# Minibinder variants against a heme ABC transporter ATP-binding protein

The target is the heme ABC transporter ATP-binding protein from Comamonadaceae.

Target sequence: MDDGSLHCQDIRLTAYRQGPLLARVDAQLRPSRVTAILGPNGAGKSTLLAALCGTQSPRQGQVLWDGAPLAQLPAAQRARRMAVMHQDTQLAFAFTVQEVVEMGRYPHRQHPAPDEAAIVQHCMQATGVAGLAQRALASLSGGERARVQLARALAQIPPEGQAQSGSRWLLLDEPTAALDLQHQHHAMALVRERSSCDGLGVIVVLHDLNLALRYADEVLLLPGQGEAALLGPVHAVLTLPTIARVWRIHGEMQTARDGTPQFIAGAHCAQLPGMDAPVALGAV

Starting binder: VSDDDVSDAEVRRAMRITLQKLFIGSTDEDEDDEEFFRDLELDDEEFGELARIVRRRMLEELRRAQ

Predicted starting complex, target first:
Amino acid sequence: MDDGSLHCQDIRLTAYRQGPLLARVDAQLRPSRVTAILGPNGAGKSTLLAALCGTQSPRQGQVLWDGAPLAQLPAAQRARRMAVMHQDTQLAFAFTVQEVVEMGRYPHRQHPAPDEAAIVQHCMQATGVAGLAQRALASLSGGERARVQLARALAQIPPEGQAQSGSRWLLLDEPTAALDLQHQHHAMALVRERSSCDGLGVIVVLHDLNLALRYADEVLLLPGQGEAALLGPVHAVLTLPTIARVWRIHGEMQTARDGTPQFIAGAHCAQLPGMDAPVALGAV
Amino acid sequence: VSDDDVSDAEVRRAMRITLQKLFIGSTDEDEDDEEFFRDLELDDEEFGELARIVRRRMLEELRRAQ
């Protein structure tokens, strides 16, 4: 049977009503893989994520979830099958880490799992925040708070023992931005495992091209300036010509020892059209 | 600051705002919220625990503002 999708059906995104066109998106996103949303600042990445999770209606077109218009699905129904990690969510009160992760189970309150505490504990362990369980969220670093929010989102859509009807989704808005290098790779590996082993559809907004090259299966590229988005396999989309056109940065692709292509920006990035020659400031 | 300084209605609103920020994003206009939050009655055992946590935190915030 169809394993479902999130389908951007000819949507048009603006930053505000009557604002300039940021992006045009006609793309079908599939579960059981990691799709990275990439593009320069201002290209509409957060706006696209808001459309995919139903918090902002696109100016034109619609988002379909498993063939049904997203706008027609009640929020409670969406929350049972879609978890969203928003960028830097601030809560009004000093909840503990464990309390915030437990709140991820709220959409399932009418039909709790056999061991709700085990779900919460596993998610805190998987994201490395179990030792912080009794800490107030407000006392944490930005990176620690980001890992707690990832734990909360994972608790909302735990691995299922029985197949449920319909696709399940994890939408992540810059989940690695506040993390150090080790935790960035850990978070990406964790969500990739959930997509490959549990059939979860993962959509992640990233800035780091090399995290996308290593952990994403597909890229949904927003080039900016109202241009049409491009969806495709990560290594087919993230090519040197595309990187130079979209991010205006020159470089080379080198293959890591594990076979993963990685982008290395050139030492002189100011050779783009219309830019002054670089000023030599010394090598460090 | 006493328990009378935080009404049941204020606790329910604080719970709704907190859960909206976590699950839906920042906004208070979503009309589907009523079904999502219909079980915010204080004497439901599971809601009672969450409501007690929220009320306790609201009272702590009021005391800190003194």

All structures and effects on binding are computed, not measured, and reflect how a structure prediction model rates each interface.

## 1. Positions 22 and 57

With histidine in place of Leu22 and tyrosine in place of Arg57, the binder's predicted affinity falls sharply. In the starting design, Leu22 rests against target Leu91 and Met103, while Arg57 touches target Phe93 and Phe95 and pairs with Glu99. The candidate cannot be placed reliably on the target, and this comparison alone does not separate the two replacements.

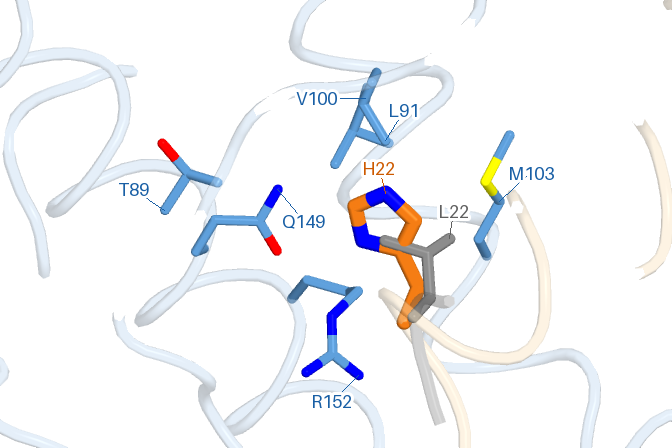
Histidine (orange) in place of binder Leu22 (gray), with target residues including Leu91, Met103 and Arg152 in blue. Here and below, any dashes link polar atoms that lie close in one sampled model; the description keeps to bonds found in a majority of the models.

## 2. Position 46

Alanine in place of Glu46 is predicted to be highly beneficial, and this candidate becomes the parent. The glutamate, in the binder's third helix, only grazes target Arg109, whereas alanine nestles against both Tyr106 and Arg109. A small, helix-favoring side chain probably allows a closer fit. Binder Asp39 also gains a backbone hydrogen bond with target Ala76.

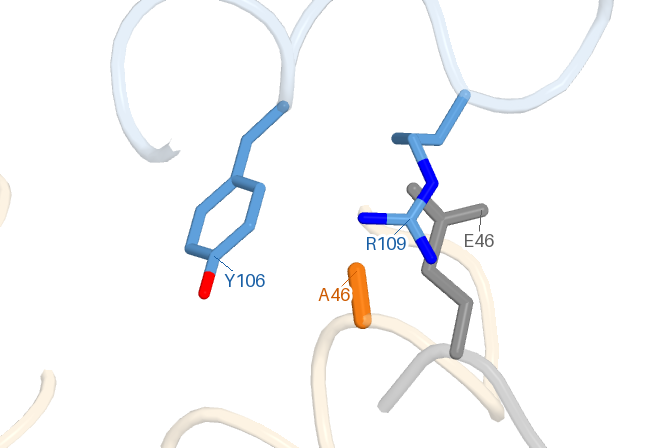
Alanine in place of binder Glu46, with target Tyr106 and Arg109.

## 3. Positions 18 and 53

Lysine in place of Thr18, together with valine in place of Ile53, sends computed binding steeply down. Both original residues lie against target Phe95, from the first and third helices respectively. A charge beside that ring or a shorter hydrophobic side chain could each spoil the fit, but no dependable bound structure emerges to distinguish them.

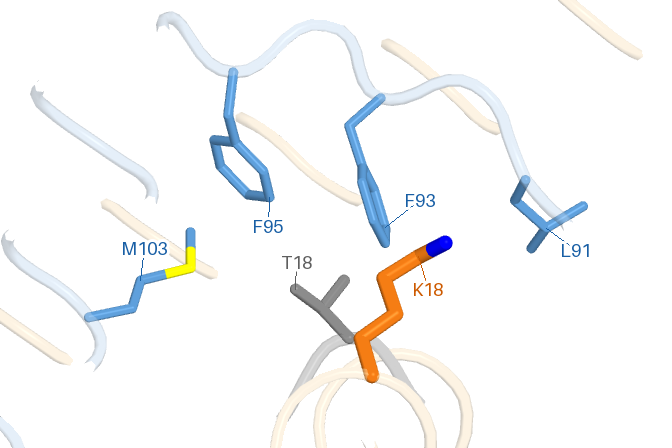
Lysine in place of binder Thr18, with target Leu91, Phe93, Phe95 and Met103.

## 4. Positions 25 and 49

The candidate with tyrosine in place of Gly25 and leucine in place of Glu49 is expected to be a much weaker binder. The tyrosine reaches target Ala79 and Pro107, but its loop loses backbone hydrogen bonding to target His86. In the third helix, leucine gives up a salt bridge to target Arg109 and finds no lasting partner. Either loss may contribute.

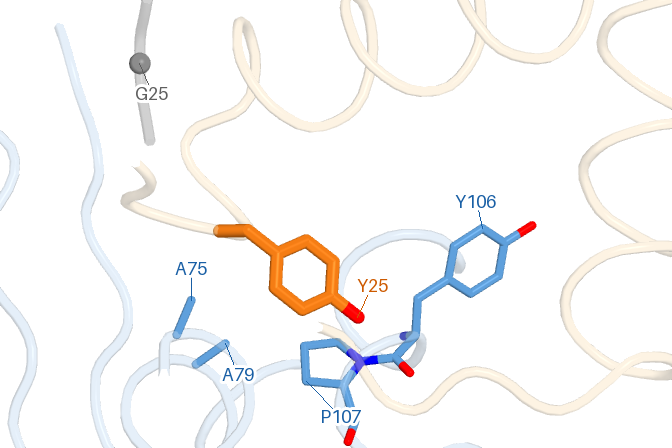
Tyrosine in place of binder Gly25 near target Ala79 and Pro107, with the parent overlaid on the new pose.

## 5. Positions 40 and 45

Combining isoleucine in place of Leu40 with leucine in place of Glu45 is far inferior by the score. Position 40, in the second helix, only skims the target with either residue, and position 45 loses a light contact with target Arg109. Binder Asp43 and Ala46 also disengage from that arginine, which suggests that the pair unsettles its neighbors.

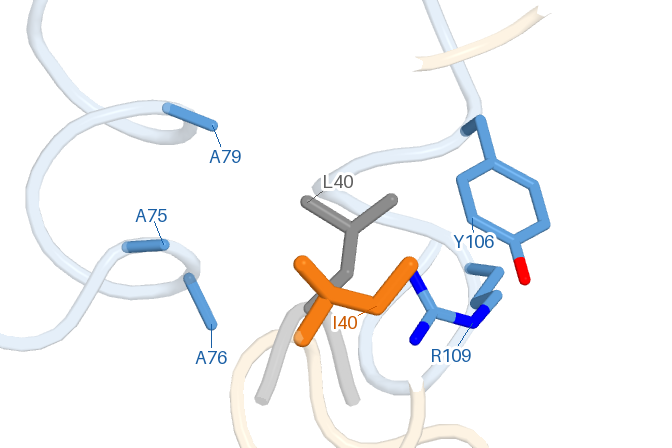
Isoleucine in place of binder Leu40, with target Ala75, Ala76, Ala79 and Tyr106.

## 6. Position 43

With serine in place of Asp43, predicted affinity rises, and the replacement is carried forward. Aspartate, in the loop before the third helix, leans on target Arg109. Serine keeps that contact and adds target Gln110, while binder Glu49 gains a hydrogen bond to target Tyr106. A compact, neutral residue seems to suit this spot better than an acid, despite the nearby positive charge.

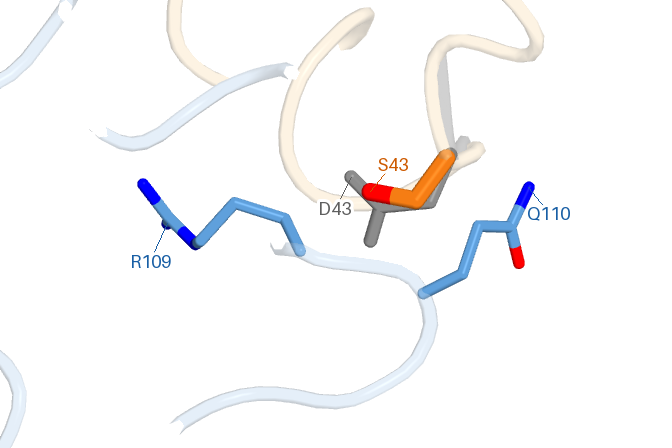
Serine in place of binder Asp43, with target Arg109 and Gln110.

## 7. Positions 49 and 58

Phenylalanine in place of Glu49 and valine in place of Met58 are together predicted to be strongly deleterious. Valine preserves methionine's contact with target Phe93. The phenylalanine, however, trades a hydrogen bond to target Tyr106 and a salt bridge to Arg109 for a glancing touch on Glu102. Those polar losses are the likelier cause, though neither replacement is tested alone.

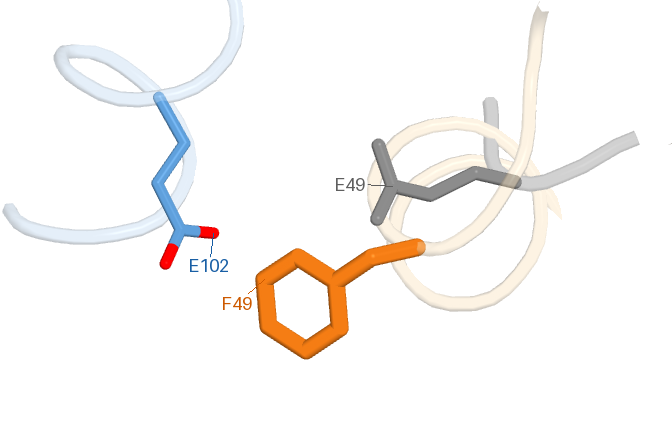
Phenylalanine in place of binder Glu49 near target Glu102, with the parent overlaid on the new pose.

## 8. Position 19

With glycine in place of Leu19, computed binding goes down markedly. Leucine extends from the first helix to target Tyr106, and glycine has no side chain to do so. Glycine may also loosen the helix, which would fit the loss of binder Ile24's backbone hydrogen bond to target His86 just beyond it.

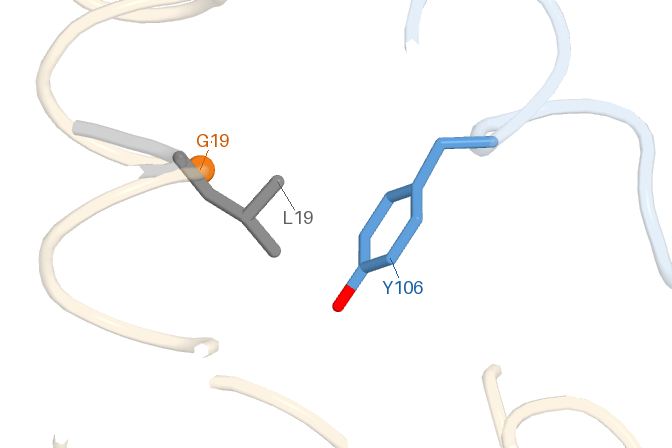
Glycine in place of binder Leu19, with target Tyr106.

## 9. Positions 23 and 57

Asparagine in place of Phe23 plus tyrosine in place of Arg57 is expected to give a stronger binder, and both enter the parent. Tyr57 lies along target Phe93, Ala94 and Phe95, retains the hydrogen bond to the Ala94 backbone, and exchanges the Glu99 salt bridge for a hydrogen bond. In the loop, Asn23 meets target Val84, whereas phenylalanine touches Gly104, Pro107 and Gln156.

Neither replacement can take sole credit. Since Tyr57 is accommodated here, His22 looks the more likely liability in candidate 1.

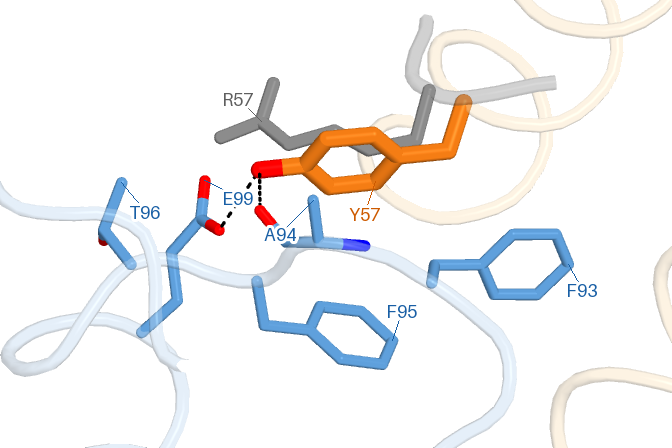
Tyrosine in place of binder Arg57, with target Phe93, Ala94, Phe95 and Glu99.

## 10. Position 22

Aspartate in place of Leu22 makes predicted affinity fall drastically, leaving no trustworthy binding arrangement. The leucine sits among target Leu91, Met103 and Arg152, with its backbone hydrogen-bonded to the arginine. Taken with the histidine result, this suggests that the site needs a hydrophobic side chain, even with a possible salt-bridge partner close by.

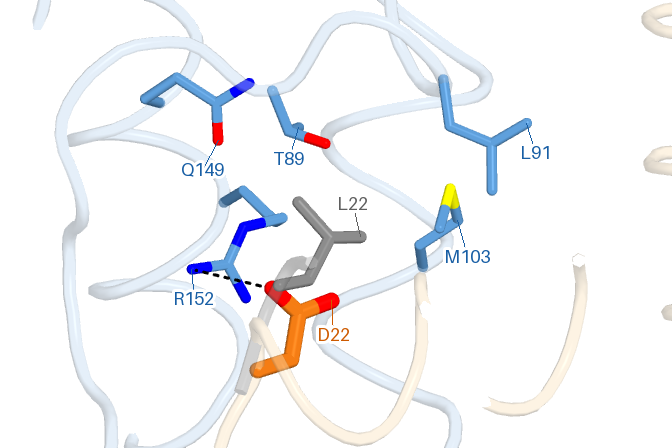
Aspartate in place of binder Leu22, with target Leu91, Met103 and Arg152.

## 11. Position 23

Methionine in place of Asn23 is inferior by the score, and by a wide margin. It leaves target Val84 for Pro107 and Gln156, much like the earlier phenylalanine. Meanwhile binder Leu22, Ile24 and Thr27 lose their packing against target Arg152, Gln156 and Thr55, respectively. A large hydrophobic residue may draw the loop into a less favorable arrangement.

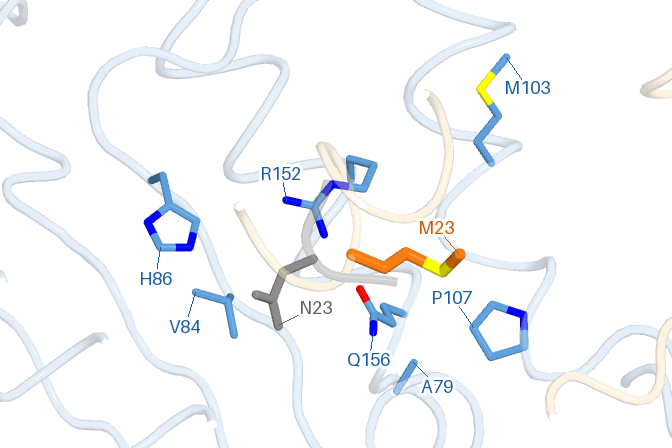
Methionine in place of binder Asn23, with target Val84, Pro107 and Gln156.

## 12. Position 56

Phenylalanine in place of Arg56 is predicted to be roughly neutral, so the parent stays. The third helix loses a salt bridge to target Glu99, and the ring makes no persistent contact. That bridge apparently adds little, perhaps because binder Ile53 and Tyr57 also engage the same glutamate.

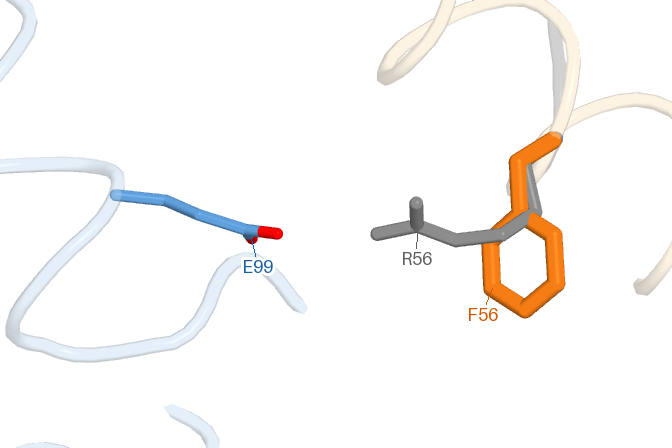
Phenylalanine in place of binder Arg56, with target Glu99.

## 13. Position 40

With glutamate in place of Leu40, the design is expected to be a far weaker binder. Leucine merely brushes target Ala75, Ala76 and Ala79, while glutamate hydrogen-bonds to target Tyr106 and forms a salt bridge with Arg109. However, binder Asp39 and Glu41 both lose their hold on target Ala76. The new bonds seem to come at the cost of the surrounding segment's fit.

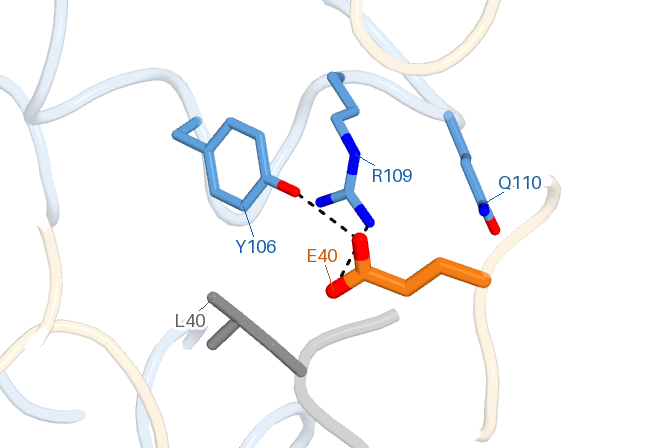
Glutamate in place of binder Leu40 near target Tyr106 and Arg109, with the parent overlaid on the new pose.

## 14. Position 41

Leucine in place of Glu41 brings computed binding down. This loop position still touches target Ala76, but its salt bridge to Arg80 and backbone hydrogen bond to Gln110 disappear. Binder Ser43 also slips off target Arg109 and Gln110, so the glutamate probably helps anchor the loop.

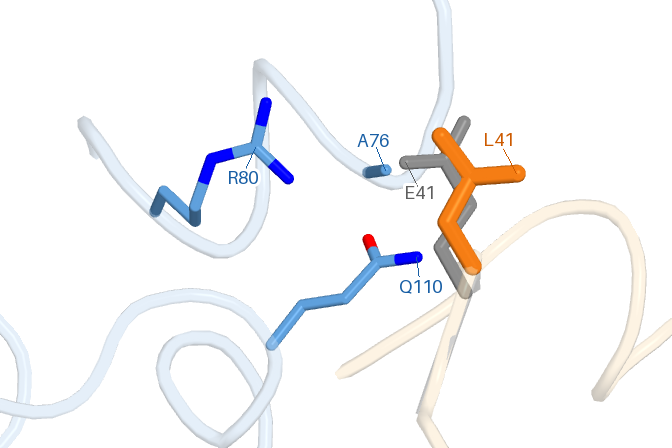
Leucine in place of binder Glu41, with target Ala76, Arg80 and Gln110.

## 15. Position 56

Glycine in place of Arg56 leaves predicted affinity about the same and is not carried forward. The salt bridge to target Glu99 again vanishes with nothing to replace it. That both a bulky ring and glycine are tolerated suggests this side chain matters little to the interface.

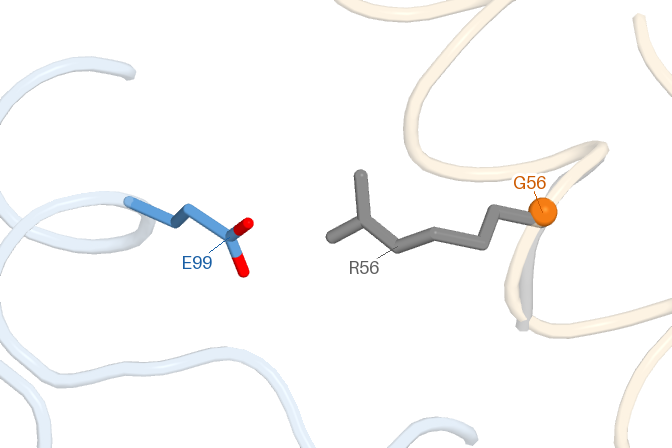
Glycine in place of binder Arg56, with target Glu99.

## 16. Positions 21 and 53

Isoleucine in place of Lys21, paired with tyrosine in place of Ile53, is predicted to be severely deleterious. Ile21 sits more firmly on target Leu91 than lysine does and reaches Arg152, but Tyr53 loses contact with target Phe95. The binder shifts, taking its Thr18 off target Phe95 and its Leu22 off target Leu91. Tyrosine may be too bulky here, although either replacement could drive the movement.

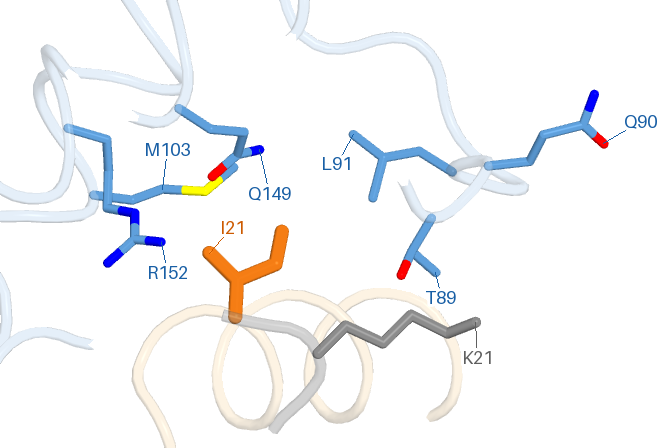
Isoleucine in place of binder Lys21, with target Thr89, Gln90, Leu91 and Arg152.

## The resulting design

Candidate 9 is the best overall and is expected to be a much stronger binder than the starting design. It carries Asn23, Ser43, Ala46 and Tyr57, and its interface is predicted with confidence.

Final binder: VSDDDVSDAEVRRAMRITLQKLNIGSTDEDEDDEEFFRDLELSDEAFGELARIVRRYMLEELRRAQ

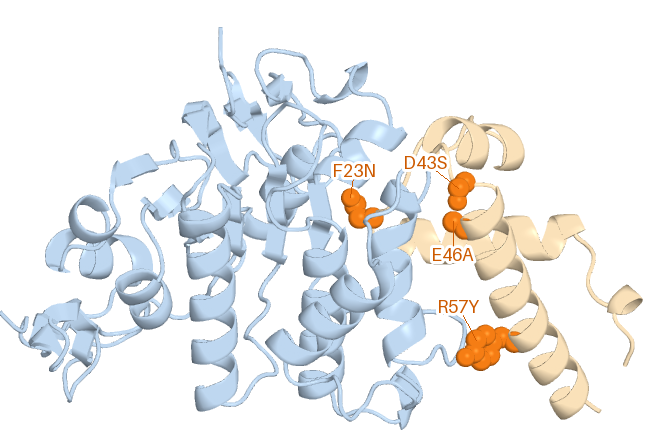
The final complex, with the target pale blue, the binder pale orange and the replaced side chains as orange spheres.

## What this target wants from a binder

The predictions favor close, largely nonpolar packing over target Leu91, Phe93, Phe95 and Met103. The binder supplies it through Ala14, Thr18 and Leu22 on the first helix, and Leu50, Ile53, Val54 and Met58 on the third. Aromatic, hydrogen-bonding Tyr57 is favored in combination with a small polar residue at 23.

Around target Tyr106 and Arg109, the predictions favor small binder residues at 43 and 46 and glutamate at 49. Another glutamate at 41 pairs with target Arg80, while binder position 56 is permissive.

The modelled results argue against a charge at binder position 22, glycine at 19, methionine at 23, glutamate at 40 and leucine at 41. Lysine at 18, tyrosine at 25 or 53, and hydrophobic residues at 49 are also suspect, though they appear only in paired replacements. New contacts are best avoided when they dislodge the binder's Leu22 or pull its Asp39 and Glu41 away from target Ala76.